Editing a minibinder against a bacterial decarboxylase

The target was bacterial 2-amino-3-carboxymuconate-6-semialdehyde decarboxylase, possibly a single domain of it: MKVRIQLFISTMVVMMRSGRCLPPSSALFISTHVIRSRPERQVYQGHPWLLGSAWAFGVETATHALRLMGSGLFDRHPDLQLVLGHLGEGLPALIWRIDHRVENEPRGYPCSHSFQHYFSHNFHVTTSGNFRSSALQVALQELGIERIMFSTDFPFEEMQWASDWFDTLPLSENDKLKISRHNALNLFNLPH

The starting binder had 64 residues: MKLLSEKEAKELARQVFPQMPKLKNLNVDDYKIEAYEDEDSGLYVLIVKDKDGKILFVIVFQIE

Predicted complex (target, then binder):
């Protein structure tokens, strides 16, 4: 039997403002399949530009992240950290609503904690592929500064453009150092 | 999720590490490895630890 990894989401590269690249994190992006169920394929018919990194991959990645949170994995491994690119694949804006519905209709939800709990305790997010200030503000509000890391999807994204965006953010220099360097060093247990 | 045996986890890691550029030079036998399977989705979680049990990195993937 042959194992074949399907990684349809860009390789994460964590870039530091000091120009030092860090090694791979304790987590990788979840690979997604092209959506294969008949209802999901029908919704994309005629709009093939949505089947990739533009939309479909992010939806499936977020769904797999929610499946991991609801699986009991983080109850068994409370210190386990997973990293999501694209500032969390939309989850910062959605996670409260997901909990609100699950609280009202649990449907056998088995875990000890809410989705917000697992997302805020077992996940970090990176800026890779999502250099949007409003998306960053939502991620800051939901996760806090310590769980956000600067990264790009090199070579698919221009490093200078991403760095220029980051440099113009209305954040203190200390907060920029957290995002661009300290948060990754702390997560990966590397010397400062 | 279903916890795989350590033997199964290491065999899976031997197939996964070479497919990832940053991991291809690592020797699976230098690590403690746990693996979980989400049987309903076909998703795997591979937790790579040092010999003291400290989590070094995690790989999440699907098998074709």
């Amino acid at each position: 039997m042959k194992v074949r990894i399907q990684l349809f989401i860009s390789t994460m590269v964590v870039m530091m403002r000091s120009g030092r690249c860090l090694p791979p994190s304790s987590a990788l992006f979840i690979s997604t399949h092209v959506i294969r169920s008949r209802p999901e394929r029908q919704v994309y018919q005629g709009h093939p530009w949505l089947l990739g990194s533009a939309w479909a991959f992010g939806v499936e990645t977020a769904t797999h992240a929610l499946r991991l949170m609801g699986s009991g994995l983080f109850d068994r491994h409370p210190d386990l950290q997973l990293v999501l690119g694209h500032l969390g694949e939309g989850l910062p804006a959605l996670i409260w609503r997901i909990d609100h519905r699950v609280e009202n209709e649990p449907r056998g939800y088995p875990c000890s904690h809410s989705f917000q709990h697992y997302f805020s305790h077992n996940f970090h997010v990176t800026t890779s592929g999502n250099f949007r200030s409003s998306a960053l503000q939502v991620a800051l509000q939901e996760l806090g500064i310590e769980r956000i890391m600067f990264s790009t999807d090199f070579p698919f994204e221009e490093m200078q453009w991403a760095s220029d965006w980051f440099d113009t953010l209305p954040l203190s220099e200390n907060d920029k150092l957290k995002i661009s360097r300290h948060n990754a060093l702390n997560l990966f247990n590397l010397p400062h | 999720m279903k916890l795989l045996s350590e033997k199964e986890a290491k065999e899976l890691a031997r197939q996964v590490f070479p497919q990832m550029p940053k991991l291809k030079n690592l020797n699976v036998d230098d690590y403690k490895i746990e693996a979980y399977e989400d049987e309903d989705s076909g998703l795997y979680v591979l937790i790579v630890k040092d010999k003291d049990g400290k989590i070094l990195f995690v790989i999440v993937f699907q098998i074709e």

The target's site combined nonpolar side chains (Leu68, Leu73, Leu80 and Leu82) with polar and charged ones (His64, Arg67, Arg76 and His77). The starting binder laid three strands against this surface, while its helix reached target Val3 and Ile5.

All structures and changes in binding were computed, not measured. Each step edited the working design, meaning the best binder so far, and was compared with it. Edited residues always belonged to the binder.

1. Leu12Phe enlarged a helix residue that rested on target Val3. For this variant, predicted affinity fell relative to the working design. Phe12 met target Met1 instead, and the binder sat differently, perhaps because the ring did not fit the original arrangement.

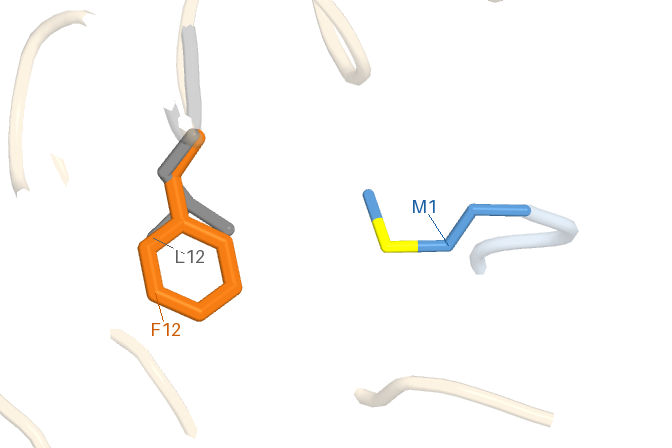
Leu12Phe near target Met1, with the old binder overlaid on the new pose, the old side chain gray, the new one orange and target residues blue. In every panel, a dashed line is a polar contact in that particular model; some don't hold up in repeat predictions, and the text doesn't count them.

2. Gly42Asn changed a strand position without lasting target contact, Lys54Glu a loop residue grazing target Asn189, and Leu56Val a strand residue grazing target Ser25 and Ser26. The sequence containing them was predicted to bind more loosely. Asn42 and Glu54 held no contact, while Val56 additionally brushed target Ala27. These small differences did not explain the loss.

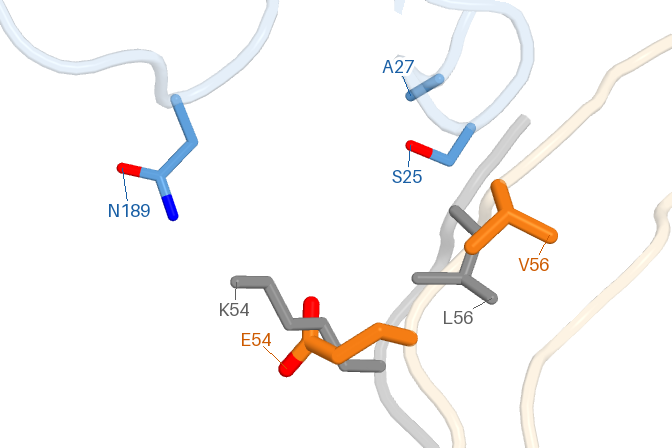
Leu56Val and Lys54Glu with target Ser25, Ala27 and Asn189.

3. Glu34Asp, Val58Lys and Gln62Asn altered the strands. Glu34 had hydrogen-bonded to target His77, Val58 had covered target Leu80 and Leu82, and Gln62 had touched target His33 and hydrogen-bonded to His64. Following these edits, the modelled complex was far less stable. The binder could not be placed reliably. A charge against leucines was a plausible cause, though it was not tested alone.

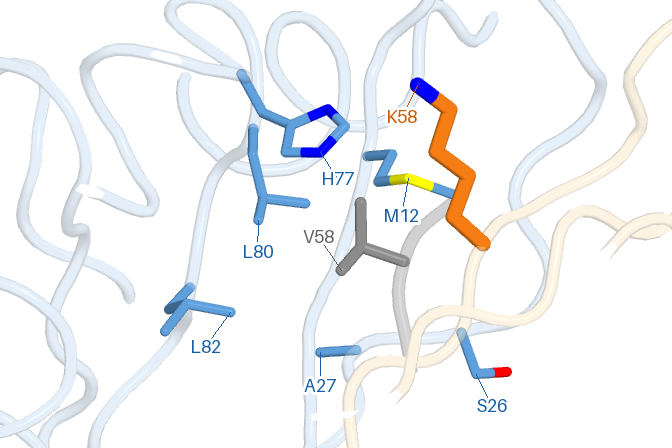
Val58Lys with target His77, Leu80 and Leu82.

4. Tyr36Asp replaced a strand residue that lay against target Leu73, Arg76 and His77, hydrogen-bonding to the last. Ile63Leu and Glu64Tyr changed tail residues touching target Val3 and Gln6, respectively. For this variant, computed affinity fell. Its position was uncertain, but exchanging a broad ring for a short carboxylate may have cost useful packing.

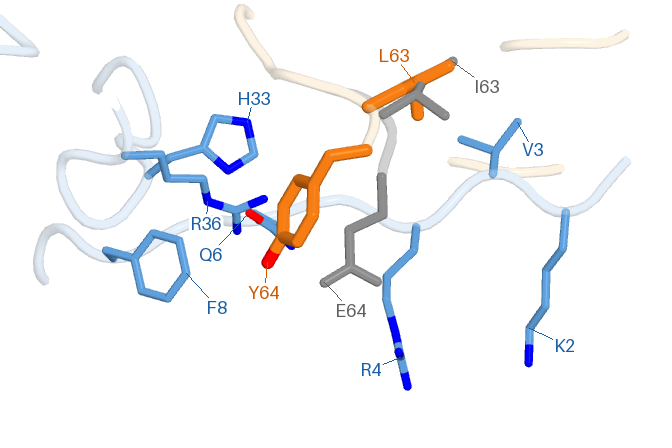
Glu64Tyr and Ile63Leu, overlaid on the earlier pose, near target Val3, Arg4 and Gln6.

5. Leu12Ser, Ile47Leu and Lys54Thr changed a helix contact with target Val3, a strand contact with target His77 and a faint loop contact with target Asn189. This sequence was predicted to bind more loosely. No dependable arrangement emerged, so contacts could not show which edit mattered.

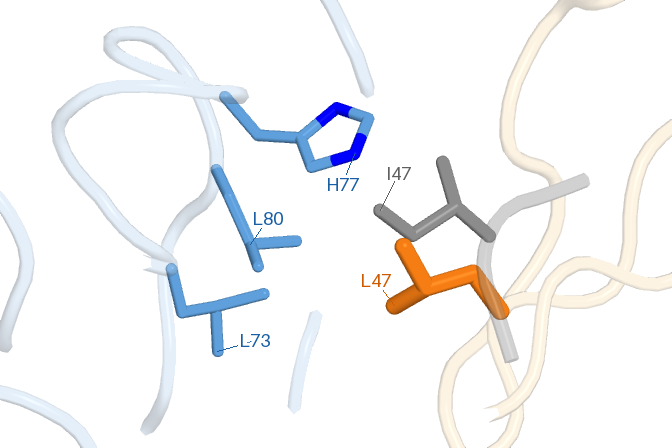
Ile47Leu with target Leu73, His77 and Leu80.

6. Glu34Gln, Leu43Phe and Gln62Lys were all strand edits. Glu34 had bonded to target His77, Leu43 had nestled against target His64 and Leu68, and Gln62 had engaged target His33 and His64. Following the edits, the modelled complex was less stable. Gln34 only grazed His77, Phe43 kept His64 but lost Leu68, and Lys62 instead made a backbone hydrogen bond with target Gln6. Binder Met1 gained target Leu73, while binder Ser41 left target Arg67. Leucine possibly fitted position 43 better than a rigid ring.

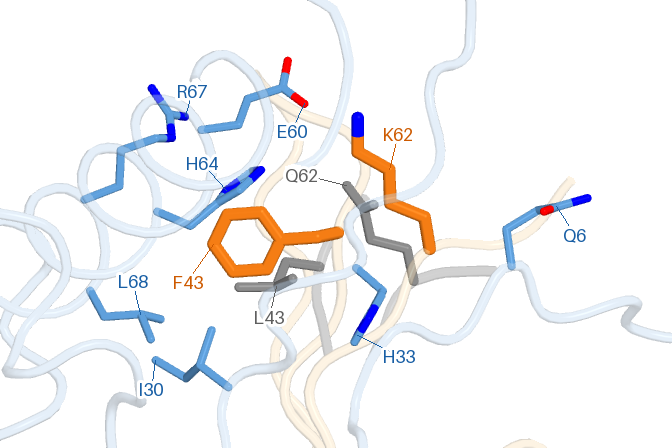
Gln62Lys and Leu43Phe with target Gln6, His33, His64 and Leu68.

7. Gln62Ile alone replaced the strand amide that touched target His33 and hydrogen-bonded to His64. Predicted affinity stayed about level, and the edit was not kept. Ile62 leaned on His64, while binder Val58 lost target Leu82 and binder Glu64 lost its hydrogen bond to target Gln6. The bond to His64 therefore seemed replaceable by nonpolar contact.

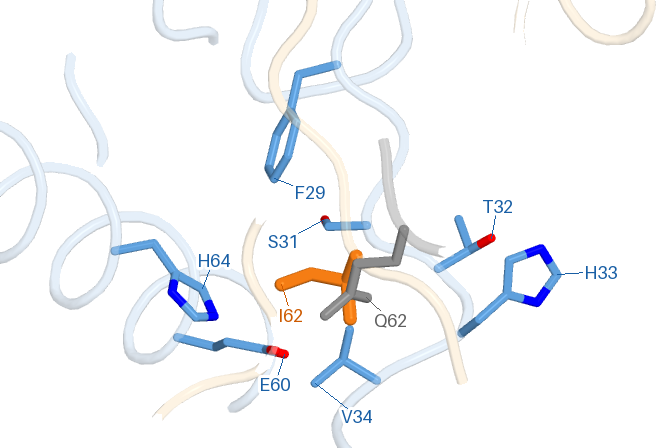
Gln62Ile with target His33, Glu60 and His64.

8. Tyr36Leu, Ile47Asp and Val58Leu changed strand residues that together covered target Leu73, Arg76, His77, Leu80 and Leu82. The sequence was predicted to bind far more loosely. It found no trustworthy placement. Losing the ring and bringing a charge to a largely nonpolar surface could both have contributed.

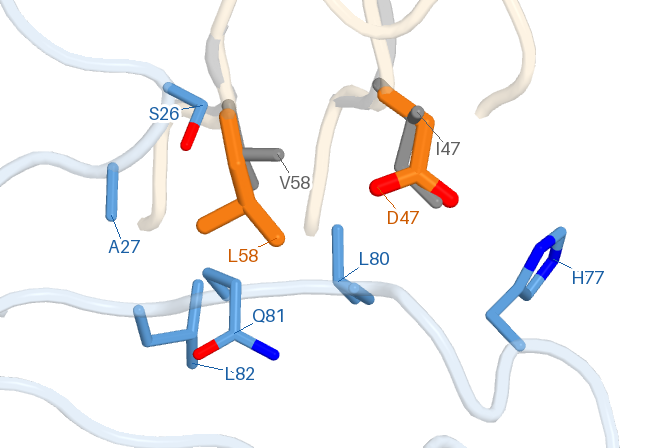
Val58Leu and Ile47Asp, overlaid on the earlier pose, near target His77, Leu80 and Leu82.

9. Met1Gln changed the binder's first residue, which lay on target Leu68 and Ser71. Val16Tyr enlarged a helix residue against target Ile5, and Glu64Gln neutralized the tail's partner for target Gln6. Following these edits, the computed complex was far less stable. Its geometry was unresolved, though added polarity beside Leu68 or crowding at Ile5 might have been responsible.

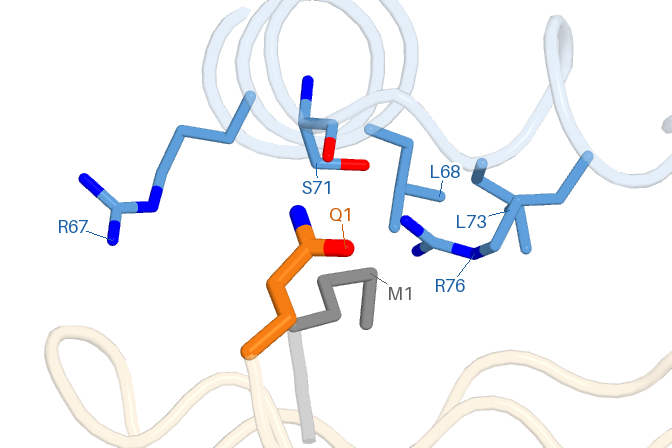
Met1Gln, overlaid on the earlier pose, near target Leu68, Ser71 and Leu73.

10. Glu34Val replaced the strand carboxylate that hydrogen-bonded to target His77. For this variant, predicted affinity rose, and it became the working design. Val34 made no persistent target contact, so the hydrogen bond was evidently dispensable. Valine's preference for strands may have helped, but the contacts did not explain the gain.

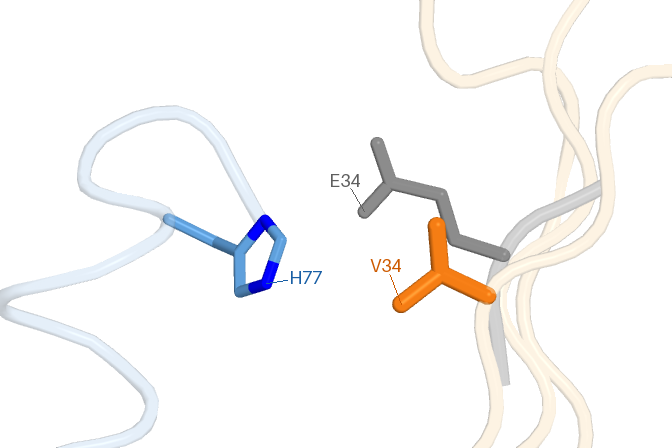
Glu34Val with target His77.

11. Leu12Trp and Gln15Ile altered the helix, and Ile55Lys a loop. Leu12 by now had no lasting contact, Gln15 touched target Val3 and hydrogen-bonded to its backbone, and Ile55 rested on target Leu80. The sequence was predicted to bind far more loosely. No reliable structure resulted. Isoleucine's side chain could not supply that hydrogen bond, and lysine probably suited Leu80 poorly.

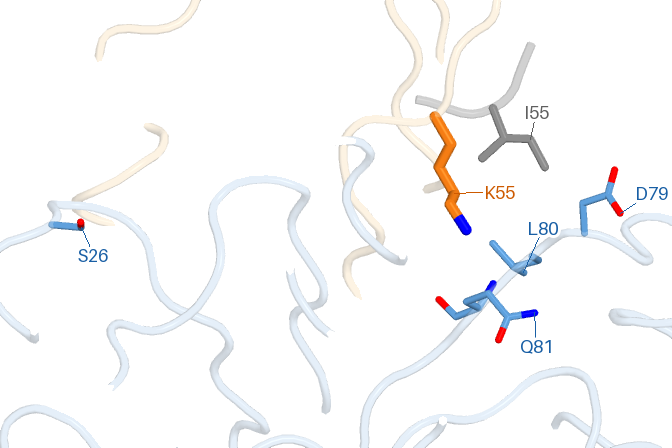
Ile55Lys with target Asp79, Leu80 and Gln81.

12. Gln15Asp changed the same helix partner of target Val3, alongside Tyr36His and Phe61Trp in the strands. Tyr36 had covered target Leu73 and His77 and hydrogen-bonded to Arg76 and His77, while Phe61 had touched target Ile5. Following these edits, the modelled complex was far less stable. The binder shifted: His36 kept the same neighbours, but Asp15 disengaged and Trp61 merely brushed target Thr32. Binder Gln19 and Glu64 also lost contacts with target residues 4 to 6, suggesting that the damage lay mainly along that segment.

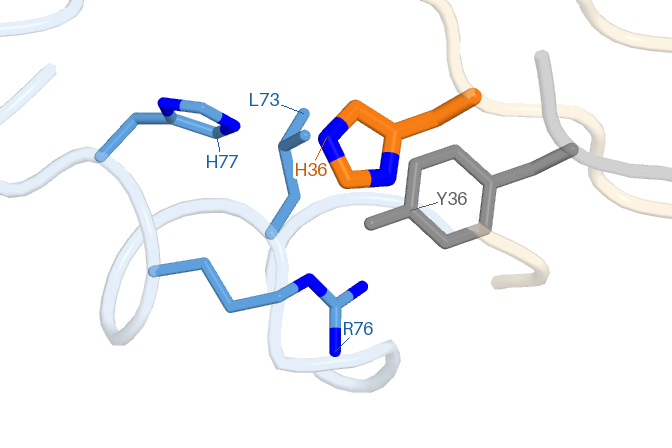
Tyr36His with target Leu73, Arg76 and His77.

13. Asp40Glu and Ser41Val changed a loop where Asp40 grazed target Arg67 and Ser41 lay against it. Glu64Gln removed the charge from a tail residue that touched target Gln6 and held target Arg4 by a salt bridge and a backbone hydrogen bond. Predicted affinity rose, and all three edits were carried forward. Glu40 formed a salt bridge with Arg67, Val41 pressed against that arginine, and Gln64 moved to target Arg36, while binder Gln19 left target Ile5. Glutamate's longer reach plausibly helped, although no edit was isolated.

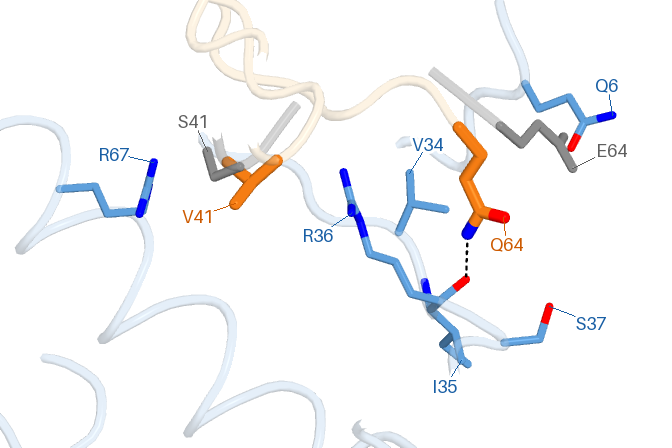
Glu64Gln and Ser41Val near target Gln6, Arg36 and Arg67, with the old binder overlaid on the new pose.

14. Met20Ile, Lys22Gln and Asn25Asp altered loop residues of which only Lys22 then held a contact, with target Pro24. The sequence was predicted to bind about as tightly, and was not kept. Ile20 reached target Ile9, Gln22 touched target Pro24 and Phe29, and Asp25 stayed free. Extra contact here brought no evident net benefit.

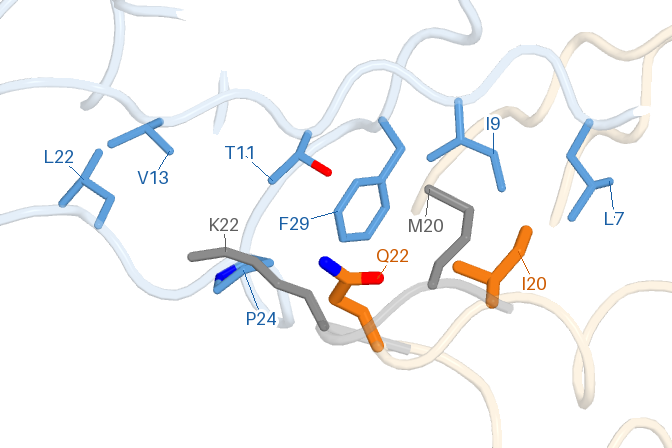
Lys22Gln and Met20Ile with target Ile9, Pro24 and Phe29.

15. Asp38Thr replaced a strand residue salt-bridged to target Arg67, Lys54His a loop residue skimming target Asn189, and Gln64Tyr the tail residue on target Arg36. Following these edits, the computed complex was far less stable. The binder's placement was doubtful. Losing the charge pair was a reasonable explanation, but the other edits could have contributed.

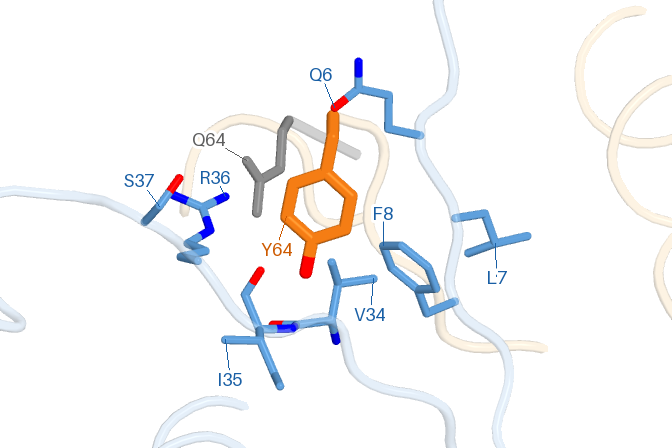
Gln64Tyr, overlaid on the earlier pose, near target Gln6, Phe8 and Arg36.

16. Val41Phe alone enlarged the loop residue lying against target Arg67. For this variant, predicted affinity fell sharply. Phe41 still touched Arg67, and binder Gln19, Lys22 and Ile63 gained target Ile5, Thr11 and Val3, respectively. These contacts did not account for the loss, though the ring may have been too bulky beside the arginine.

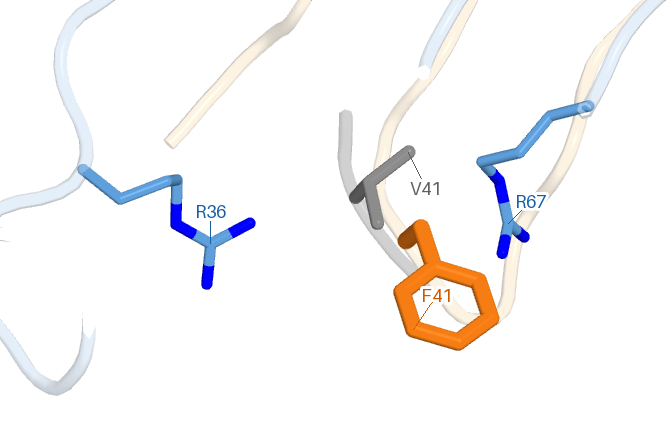
Val41Phe with target Arg36 and Arg67.

17. Lys22Gln changed the loop residue on target Pro24, while Val48Ala and Val58Ala trimmed the strands. Val48 had no regular target partner, and Val58 rested on target Leu80. The sequence was predicted to bind more tightly, and all three edits were kept. The binder shifted, leaving Gln22 and Ala48 without lasting contact and Ala58 just grazing Leu80. Smaller side chains may have let the sheet settle differently, but no single edit could be credited.

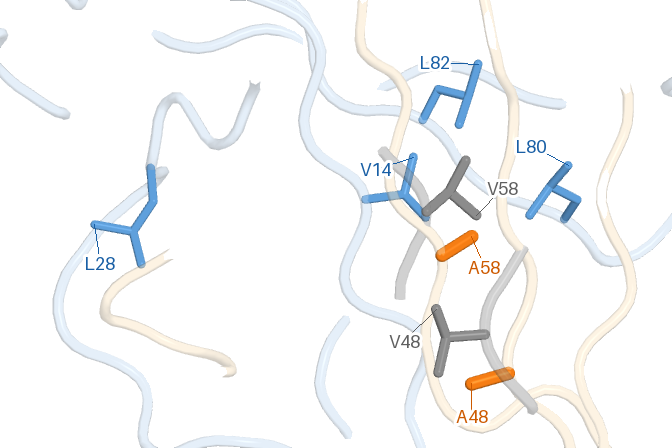
Val58Ala and Val48Ala with target Leu28, Leu80 and Leu82.

The best design combined Lys22Gln, Glu34Val, Asp40Glu, Ser41Val, Val48Ala, Val58Ala and Glu64Gln. Its interface was modelled with confidence, and its predicted binding was far better than at the start: MKLLSEKEAKELARQVFPQMPQLKNLNVDDYKIVAYEDEEVGLYVLIAKDKDGKILFAIVFQIQ

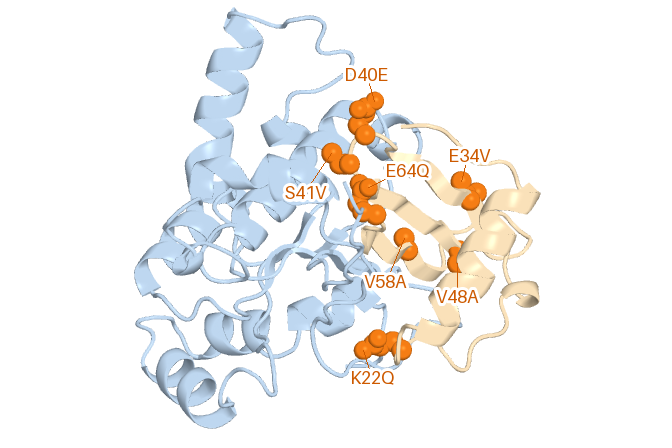
The final complex, with the target pale blue, the binder pale orange and side chains differing from the start as orange spheres.

Overall, the predictions favored a nonpolar binder face over the target's leucines. Binder Met1, Leu43, Val45 and Val60 gathered around target Leu68, while binder Ile47 and Ile55 covered target Leu80. Binder Tyr36 supplied a ring against target Leu73 and a hydrogen bond to target His77. Beside target Arg67, the favored binder combination was a salt bridge from Asp38, glutamate at 40 and a compact valine at 41. Valine was preferred to glutamate at binder position 34, alanine sufficed at 58, and glutamine at 64 met target Arg36.

The clearest things to avoid, each tested alone, were phenylalanine at binder position 12 and especially at 41. Less certainly, because the edits came in groups, the predictions disfavored charges at binder positions 36, 47, 55 and 58, and the loss of Asp38.